Engineer: The target is single-stranded DNA-binding protein from Neoptera, possibly just one domain of it: MKVSFLFIGLNHVTLLGRVGGDPQKRGSEDHPVVLFTLATHTNHKYSSGEFIQKTDWHKICVFKPKLRDCVYNYLKKGQRILVNGRISYNEFKDAEERNILTTTIIADNIIFFQ

The starting antibody Fv is: VH: EVQLVESGGGLVQPGGSLRLSCAASEFTIKKNEMSWVRQAPGKGLEWVSVISKDGSTNYADSVKGRFTISRDNSKNTLYLQMNSLRAEDTGVYYCARGLYSFFDYWGQGTLVTVSS VL: DIQMTQSPSSLSASVGDRVTITCQASQDISDDLNWYQQKPGKAPKLLIFDVSTMFTGVPSRFSASGSGTDFTFTISSLQPEDIATYYCHQDKNLPWTFGQGTRLEIK

Co-folded model of the target and the binder:
């Protein structure tokens, strides 16, 4: 048996935010995934002194069976959670054969708050 | 809110039989993995049996051949048929819903006492 | 079969104390370890699944960690309502098995 460990990087993302909508089940019956969005807020202060709050929407994917099923059954829009996971980039072609780049966070663990 | 209500427990002599029922509300038994877990008086938890979404079943070695897990999807009810009961089968029997393979909802339990 | 061994079997602590319970599997179970709380006269309740993932509604004073064969459950600041027996549970392989339980008392 030959196993290649050519390189190992660190890919870790931690997000604390609120769920944007109820989780959606996607994928095949044999390979399901659960998707939801997570909003995080940051404040930006410009050199002018202007103060703006920014909201970023993160696409969260859950593949791990036990976490996936827990999220699907229990996670609700507006709930505050912390997500630990990794960032993933995918490219696919749409119906017009254009390359579409998507960015997702693959959840490894979720902490549910109140 | 999800509820699981067990019934059918009682006192039975060794070698006797009982059928336990577990009525579910607010979810569909057919779409979920369902288990029986028992607890002897003053003792810990012991998994007894599972029925998967596809209807396949598995049993702890201590009950294989004597117990049968089943469901009636039209009544949304889980069953445990217990035959050839022994003193060591005494305990509280919990119906539990599996969220994949761990148990997110439990009933209140029904007591089975096997004694002469 | 996978044997699950909890330590200690019983524990007495004061309100506000940090409480630690350990669970050891007889073989590698990866991350397939869950924790339940059972209050006297009640059914068990799920607290933590997949080693460290807190179930919804579980107070933040509960946490857990570990991997492979050695797992730890912690209550950071014991409260009176935490009187219960705590069970670890492996769901890696059938038959699924529980630890023997740890009975937690105040004082």
């Amino acid at each position: 048996m030959k196993v290649s460990f050519l390189f190992i990087g660190l890919n870790h993302v931690t997000l604390l935010g609120r769920v944007g909508g109820d989780p959606q089940k996607r994928g095949s019956e044999d390979h399901p995934v659960v998707l939801f969005t997570l909003a995080t807020h940051t404040n930006h202060k410009y050199s002018s002194g202007e103060f703006i709050q920014k909201t970023d929407w993160h696409k969260i994917c859950v593949f791990k069976p036990k976490l996936r099923d827990c999220v699907y059954n229990y996670l609700k829009k507006g709930q505050r959670i912390l997500v630990n996971g990794r960032i993933s980039y995918n490219e696919f072609k749409d119906a017009e054969e254009r390359n579409i780049l998507t960015t997702t966070i693959i959840a490894d663990n979720i902490i549910f708050f109140q | 809110e999800v509820q699981l209500v067990e019934s059918g427990g009682g006192l039975v002599q060794p070698g006797g039989s009982l059928r336990l029922s577990c009525a579910a509300s607010e979810f569909t038994i057919k779409k979920n993995e369902m288990s029986w877990v028992r607890q002897a008086p003053g003792k810990g938890l012991e998994w007894v049996s599972v029925i998967s979404k596809d209807g396949s079943t598995n049993y702890a070695d201590s009950v294989k051949g004597r117990f049968t897990i089943s469901r009636d999807n039209s009544k949304n009810t889980l069953y445990l048929q217990m035959n050839s009961l022994r003193a060591e089968d005494t305990g509280v029997y919990y119906c539990a819903r599996g969220l994949y393979s761990f148990f997110d909802y439990w009933g209140q339990g029904t007591l089975v006492t096997v004694s002469s | 079969d996978i044997q699950m061994t909890q330590s200690p079997s019983s524990l007495s602590a004061s309100v506000g104390d940090r409480v630690t319970i350990t669970c050891q599997a007889s073989q590698d179970i990866s991350d397939d370890l869950n924790w339940y709380q059972q209050k006297p006269g009640k059914a068990p309740k799920l607290l933590i699944f997949d080693v460290s993932t807190m179930f919804t509604g579980v107070p933040s004073r509960f946490s857990a960690s570990g991997s492979g064969t050695d797992f730890t459950f912690t209550i950071s600041s014991l409260q009176p309502e935490d009187i219960a027996t705590y069970y670890c549970h492996q769901d890696k392989n059938l038959p699924w098995t529980f630890g023997q339980g740890t009975r937690l008392e105040i004082k």

Analyst: Every structure and outcome here is computed, with each effect judged from a predicted interface and nothing measured in a lab.

Engineer: Numbering each chain sequentially, what does phenylalanine in place of heavy Asn32, in CDR-H1, do?

Analyst: The design scores above the starting one. The asparagine has no consistent contact with the target, whereas the ring rests against Asn73 on a target helix, so extra reach probably supplies the gain. This becomes the current lead.

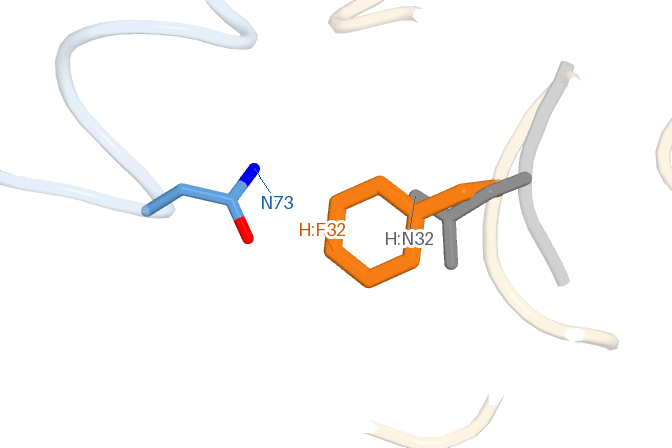
Phenylalanine in place of heavy Asn32 beside target Asn73, with the old side chain gray, the new one orange and the target blue. These views use one predicted model apiece and draw its polar contacts as dashes; some don't hold up in repeat predictions, and the text doesn't count them.

Engineer: What about arginine in place of heavy Tyr100, in CDR-H3, with arginine in place of light Phe55, in CDR-L2?

Analyst: That pair is predicted to bind far more weakly than the current lead. Tyr100 lies against the target's Pro65, Lys66 and Asp69, and Phe55 against its Cys70 and Tyr74. With the arginines, the model cannot place the antibody reliably. Positive charge near the target's lysine could hurt, as could losing either ring.

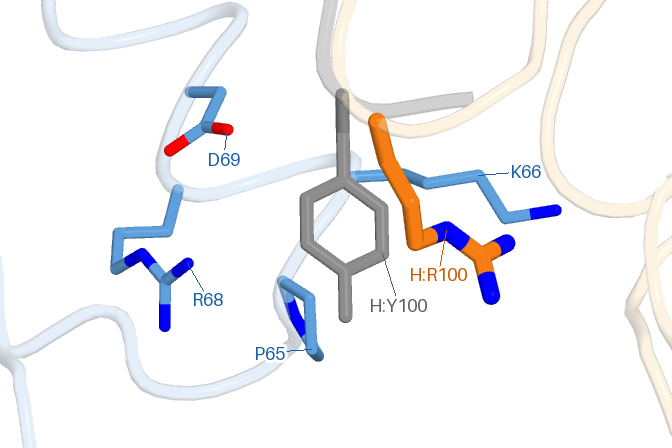
Arginine in place of heavy Tyr100, laid onto the earlier design's pose, with target Pro65, Lys66, Arg68 and Asp69.

Engineer: And tryptophan in place of heavy Phe32, together with tyrosine in place of light Leu33, in CDR-L1?

Analyst: The modelled interaction gets much weaker, and the pose becomes uncertain. Phe32 covers the target's Asn73, while Leu33 only grazes its Lys66. Both replacements are bulkier and might crowd the interface or the antibody's own loops, but neither can be singled out.

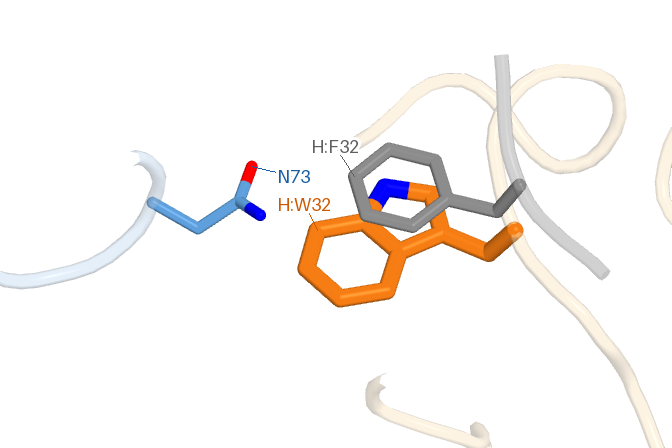
Tryptophan in place of heavy Phe32, with target Asn73.

Engineer: Within heavy CDR-H3, how does methionine in place of Leu99 fare alongside lysine in place of Tyr100?

Analyst: It scores far below the current lead. Leu99 nestles among the target's Asp69, Cys70, Asn73 and Tyr74, and Tyr100 continues that contact toward its Lys66. No dependable pose remains. Flexible methionine may fill the site poorly, or the new lysine may repel the target's; the pairing leaves this open.

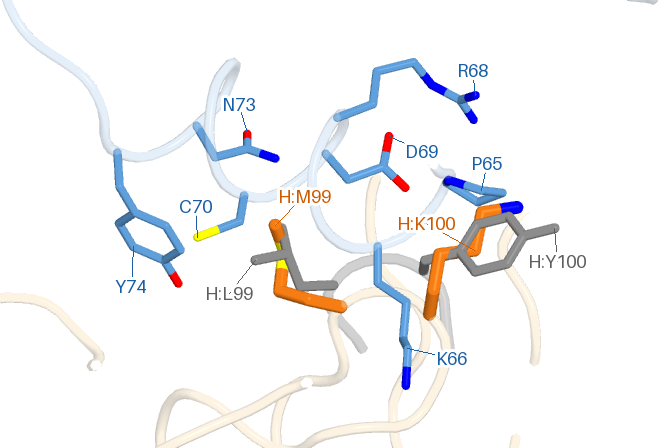
Methionine in place of heavy Leu99 and lysine in place of heavy Tyr100, with target Pro65, Lys66, Arg68, Asp69, Cys70, Asn73 and Tyr74.

Engineer: On the light chain, what follows from tyrosine in place of framework Phe49 and glutamine in place of Asp91, in CDR-L3?

Analyst: Together they are predicted to diminish binding sharply. Phe49 sits against the target's Lys66, Leu67 and Cys70, and Asp91 forms a salt bridge to that same lysine. The variant's placement is unclear. Neutral glutamine cannot keep the charge pairing, and tyrosine brings a hydroxyl to a largely nonpolar contact, so either could contribute.

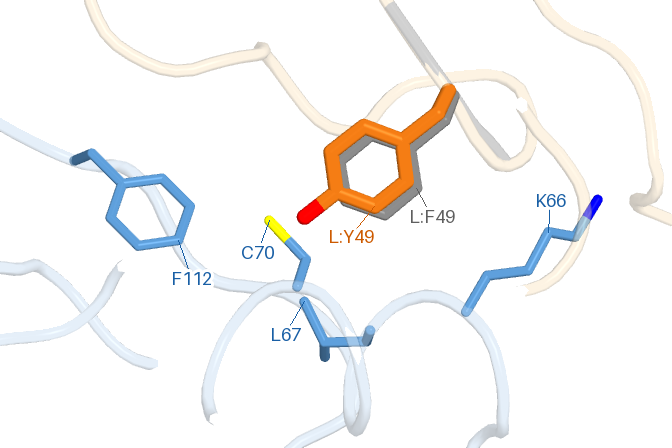
Tyrosine in place of light Phe49, laid onto the earlier design's pose, with target Lys66, Leu67, Cys70 and Phe112.

Engineer: What does isoleucine in place of heavy Tyr100 do alone?

Analyst: This design is predicted to bind much more weakly. Tyrosine's contacts with the target's Pro65, Lys66 and Asp69 give way to an unresolved complex. No charge is added, so perhaps isoleucine's branching next to the backbone fits this loop badly, or the site prefers some polarity.

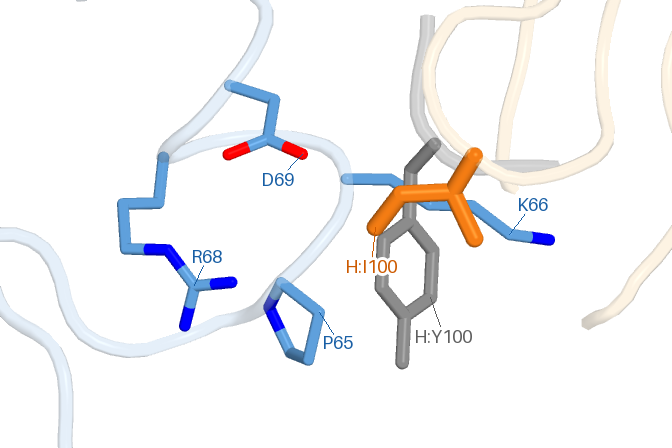
Isoleucine in place of heavy Tyr100, with target Pro65, Lys66, Arg68 and Asp69.

Engineer: How about tyrosine in place of light Phe55?

Analyst: The design falls far below the current lead in score, with no trustworthy pose. Only a hydroxyl is added to the ring that meets the target's Cys70 and Tyr74. That suggests a snug spot with no room, or no hydrogen-bond partner, for a polar tip.

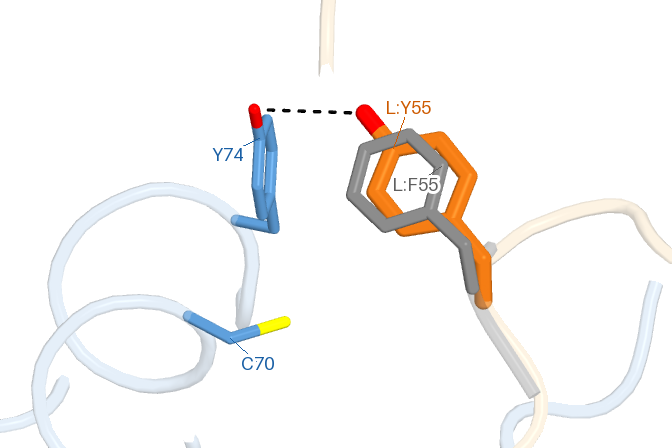
Tyrosine in place of light Phe55, with target Cys70 and Tyr74.

Engineer: And aspartate in place of heavy Leu99?

Analyst: The modelled interaction weakens greatly, and no clear arrangement emerges. Leucine offers a nonpolar surface to the target's Cys70 and Tyr74 while also touching its Asp69 and Asn73. Aspartate would probably bury a negative charge beside one the target already has.

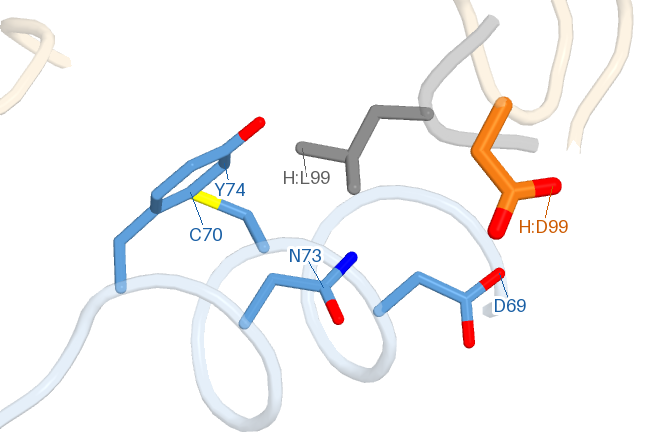
Aspartate in place of heavy Leu99, with target Asp69, Cys70, Asn73 and Tyr74.

Engineer: What happens with isoleucine in place of light Thr53, in CDR-L2?

Analyst: That mutation is predicted to boost binding. Threonine hydrogen-bonds to Asn109 on a target strand; isoleucine gives up that bond and leans on the target's Leu67. The nonpolar contact seems worth more than a hydrogen bond that water can also supply. The current lead now carries heavy Phe32 and light Ile53.

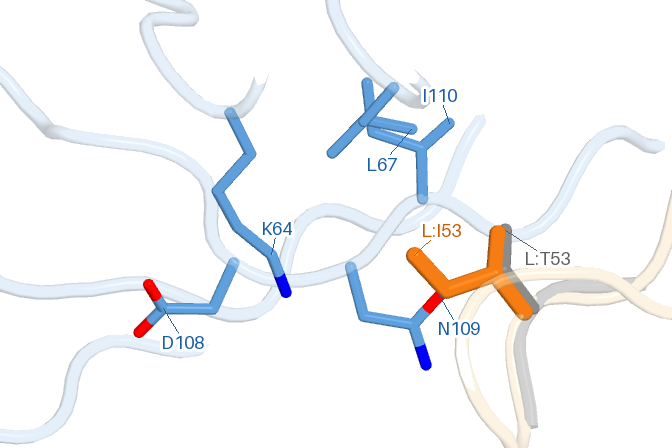
Isoleucine in place of light Thr53, with target Lys64, Leu67, Asp108, Asn109 and Ile110.

Engineer: What about phenylalanine in place of heavy Leu99?

Analyst: Binding is predicted to be far weaker, and the model settles on no convincing pose. Phenylalanine is nonpolar like leucine, but its rigid ring may not fit among the target's Asp69, Cys70, Asn73 and Tyr74. Taken with the aspartate result, this suggests that both shape and polarity matter here.

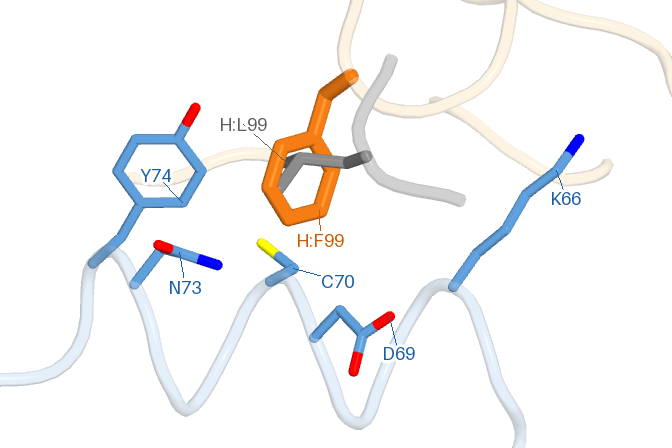
Phenylalanine in place of heavy Leu99, with target Lys66, Asp69, Cys70, Asn73 and Tyr74.

Engineer: How does isoleucine in place of heavy Phe32 compare?

Analyst: It scores below the current lead. Phenylalanine reaches the target's Asn73, but isoleucine, like the original asparagine, makes no lasting contact. The ring's length and flat face probably count for more than being hydrophobic.

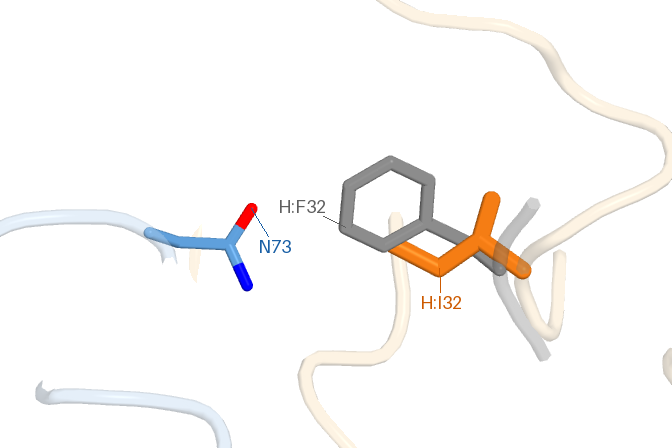
Isoleucine in place of heavy Phe32, with target Asn73.

Engineer: What comes of serine in place of light Phe49, with isoleucine in place of light Phe55?

Analyst: The modelled interaction becomes far weaker, leaving the antibody's position in doubt. Between them, the rings cover the target's Lys66, Leu67, Cys70 and Tyr74. Smaller side chains plausibly leave gaps along that helix, though the loss cannot be divided between the mutations.

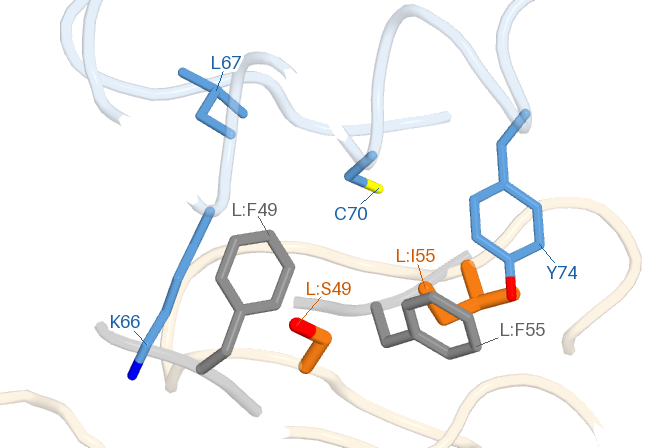
Serine in place of light Phe49 and isoleucine in place of light Phe55, with target Lys66, Leu67, Cys70 and Tyr74.

Engineer: And isoleucine in place of light Asp50, in CDR-L2?

Analyst: The mutation is predicted to diminish binding severely. Asp50 lies against the target's Lys66 and forms a salt bridge with it, as do light Asp32 and Asp91. Isoleucine cannot pair with that charge, and no reliable complex appears, so the other two aspartates apparently do not compensate.

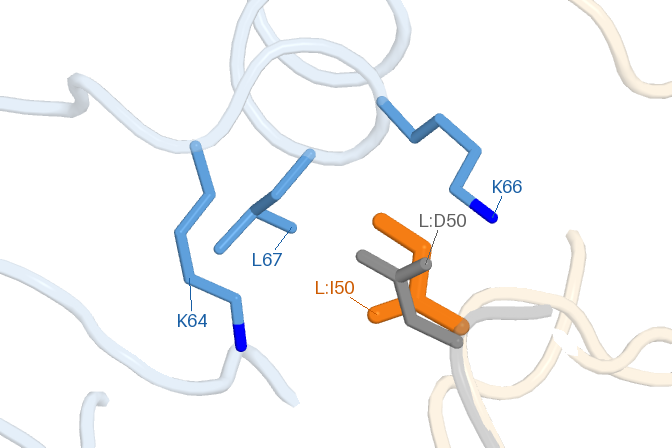
Isoleucine in place of light Asp50, laid onto the earlier design's pose, with target Lys64, Lys66 and Leu67.

Engineer: In heavy CDR-H3, what do serine in place of Tyr100 and leucine in place of Phe102 do?

Analyst: This design is predicted to bind far more tightly, and it becomes the current lead. Serine keeps tyrosine's contacts with the target's Pro65 and Lys66 and adds a backbone hydrogen bond to its Asp69. Leucine touches Lys66, as phenylalanine did. Elsewhere, light Asn34 gains a hydrogen bond to that lysine and light Ile53 now meets the target's Asn109, while heavy Arg97 loses its hydrogen bond to the target's Tyr74.

Engineer: How does that square with isoleucine at heavy 100?

Analyst: A ring is evidently not essential there, at least alongside Leu102. Small, polar serine may let the loop settle where isoleucine would not. But the two mutations arrive together, so neither gets the credit alone.

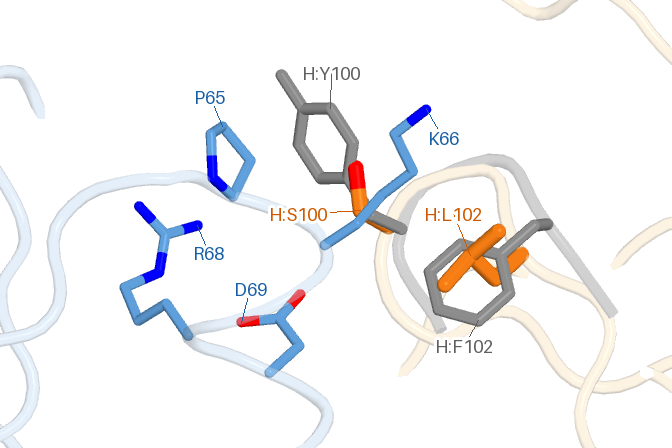
Serine in place of heavy Tyr100 and leucine in place of heavy Phe102, with target Pro65, Lys66, Arg68 and Asp69.

Engineer: What about histidine in place of heavy Asn58, in CDR-H2?

Analyst: The design scores about level with the current lead. Neither side chain holds a contact with the target, which likely explains why. Asn58 stays.

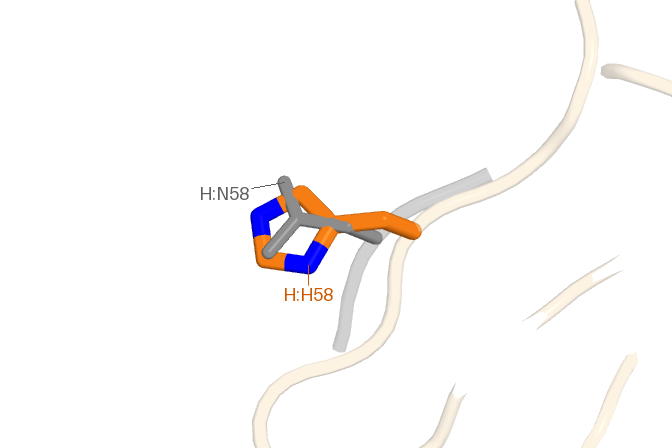
Histidine in place of heavy Asn58, with no target residue close enough to be drawn.

Engineer: Which design is best overall?

Analyst: The one with heavy Phe32, Ser100 and Leu102 plus light Ile53, which scores far above the start and has a confidently predicted interface: VH: EVQLVESGGGLVQPGGSLRLSCAASEFTIKKFEMSWVRQAPGKGLEWVSVISKDGSTNYADSVKGRFTISRDNSKNTLYLQMNSLRAEDTGVYYCARGLSSLFDYWGQGTLVTVSS VL: DIQMTQSPSSLSASVGDRVTITCQASQDISDDLNWYQQKPGKAPKLLIFDVSIMFTGVPSRFSASGSGTDFTFTISSLQPEDIATYYCHQDKNLPWTFGQGTRLEIK

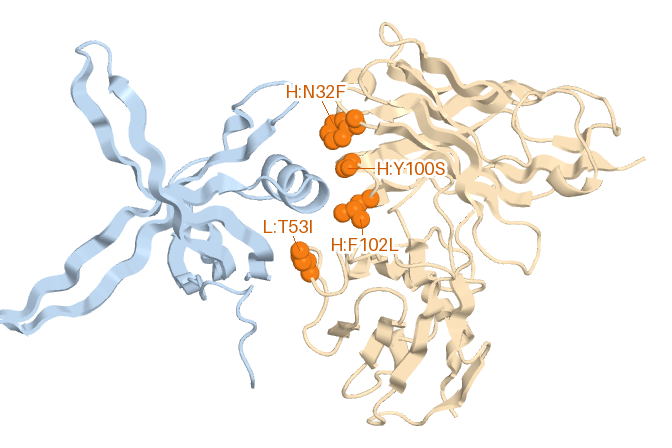
The whole final complex, with the target pale blue, the binder pale orange and side chains that differ from the start as orange spheres.

Engineer: So what does this target want from a binder?

Analyst: The predictions favor surrounding its Lys66 with acidic and polar partners: light Asp32, Asp50, Asp91 and Asn34. Along its helix from Leu67 to Tyr74, they favor well-fitted nonpolar side chains, namely heavy Leu99 and light Phe49, Ile53 and Phe55, with a ring at heavy 32 reaching its Asn73. Heavy Asp104 and light Thr56 also hold the target's Tyr74, though neither is varied. At heavy 100 and 102, the smaller serine and leucine are favored as a pair.

The predictions disfavor charge or a ring at heavy 99, isoleucine at heavy 32 or 100, a hydroxyl on the ring at light 55, and trading light Asp50 for a nonpolar residue. Positive charge at heavy 100 and changes to light Phe49 or Asp91 also look risky, but that evidence comes only from paired mutations.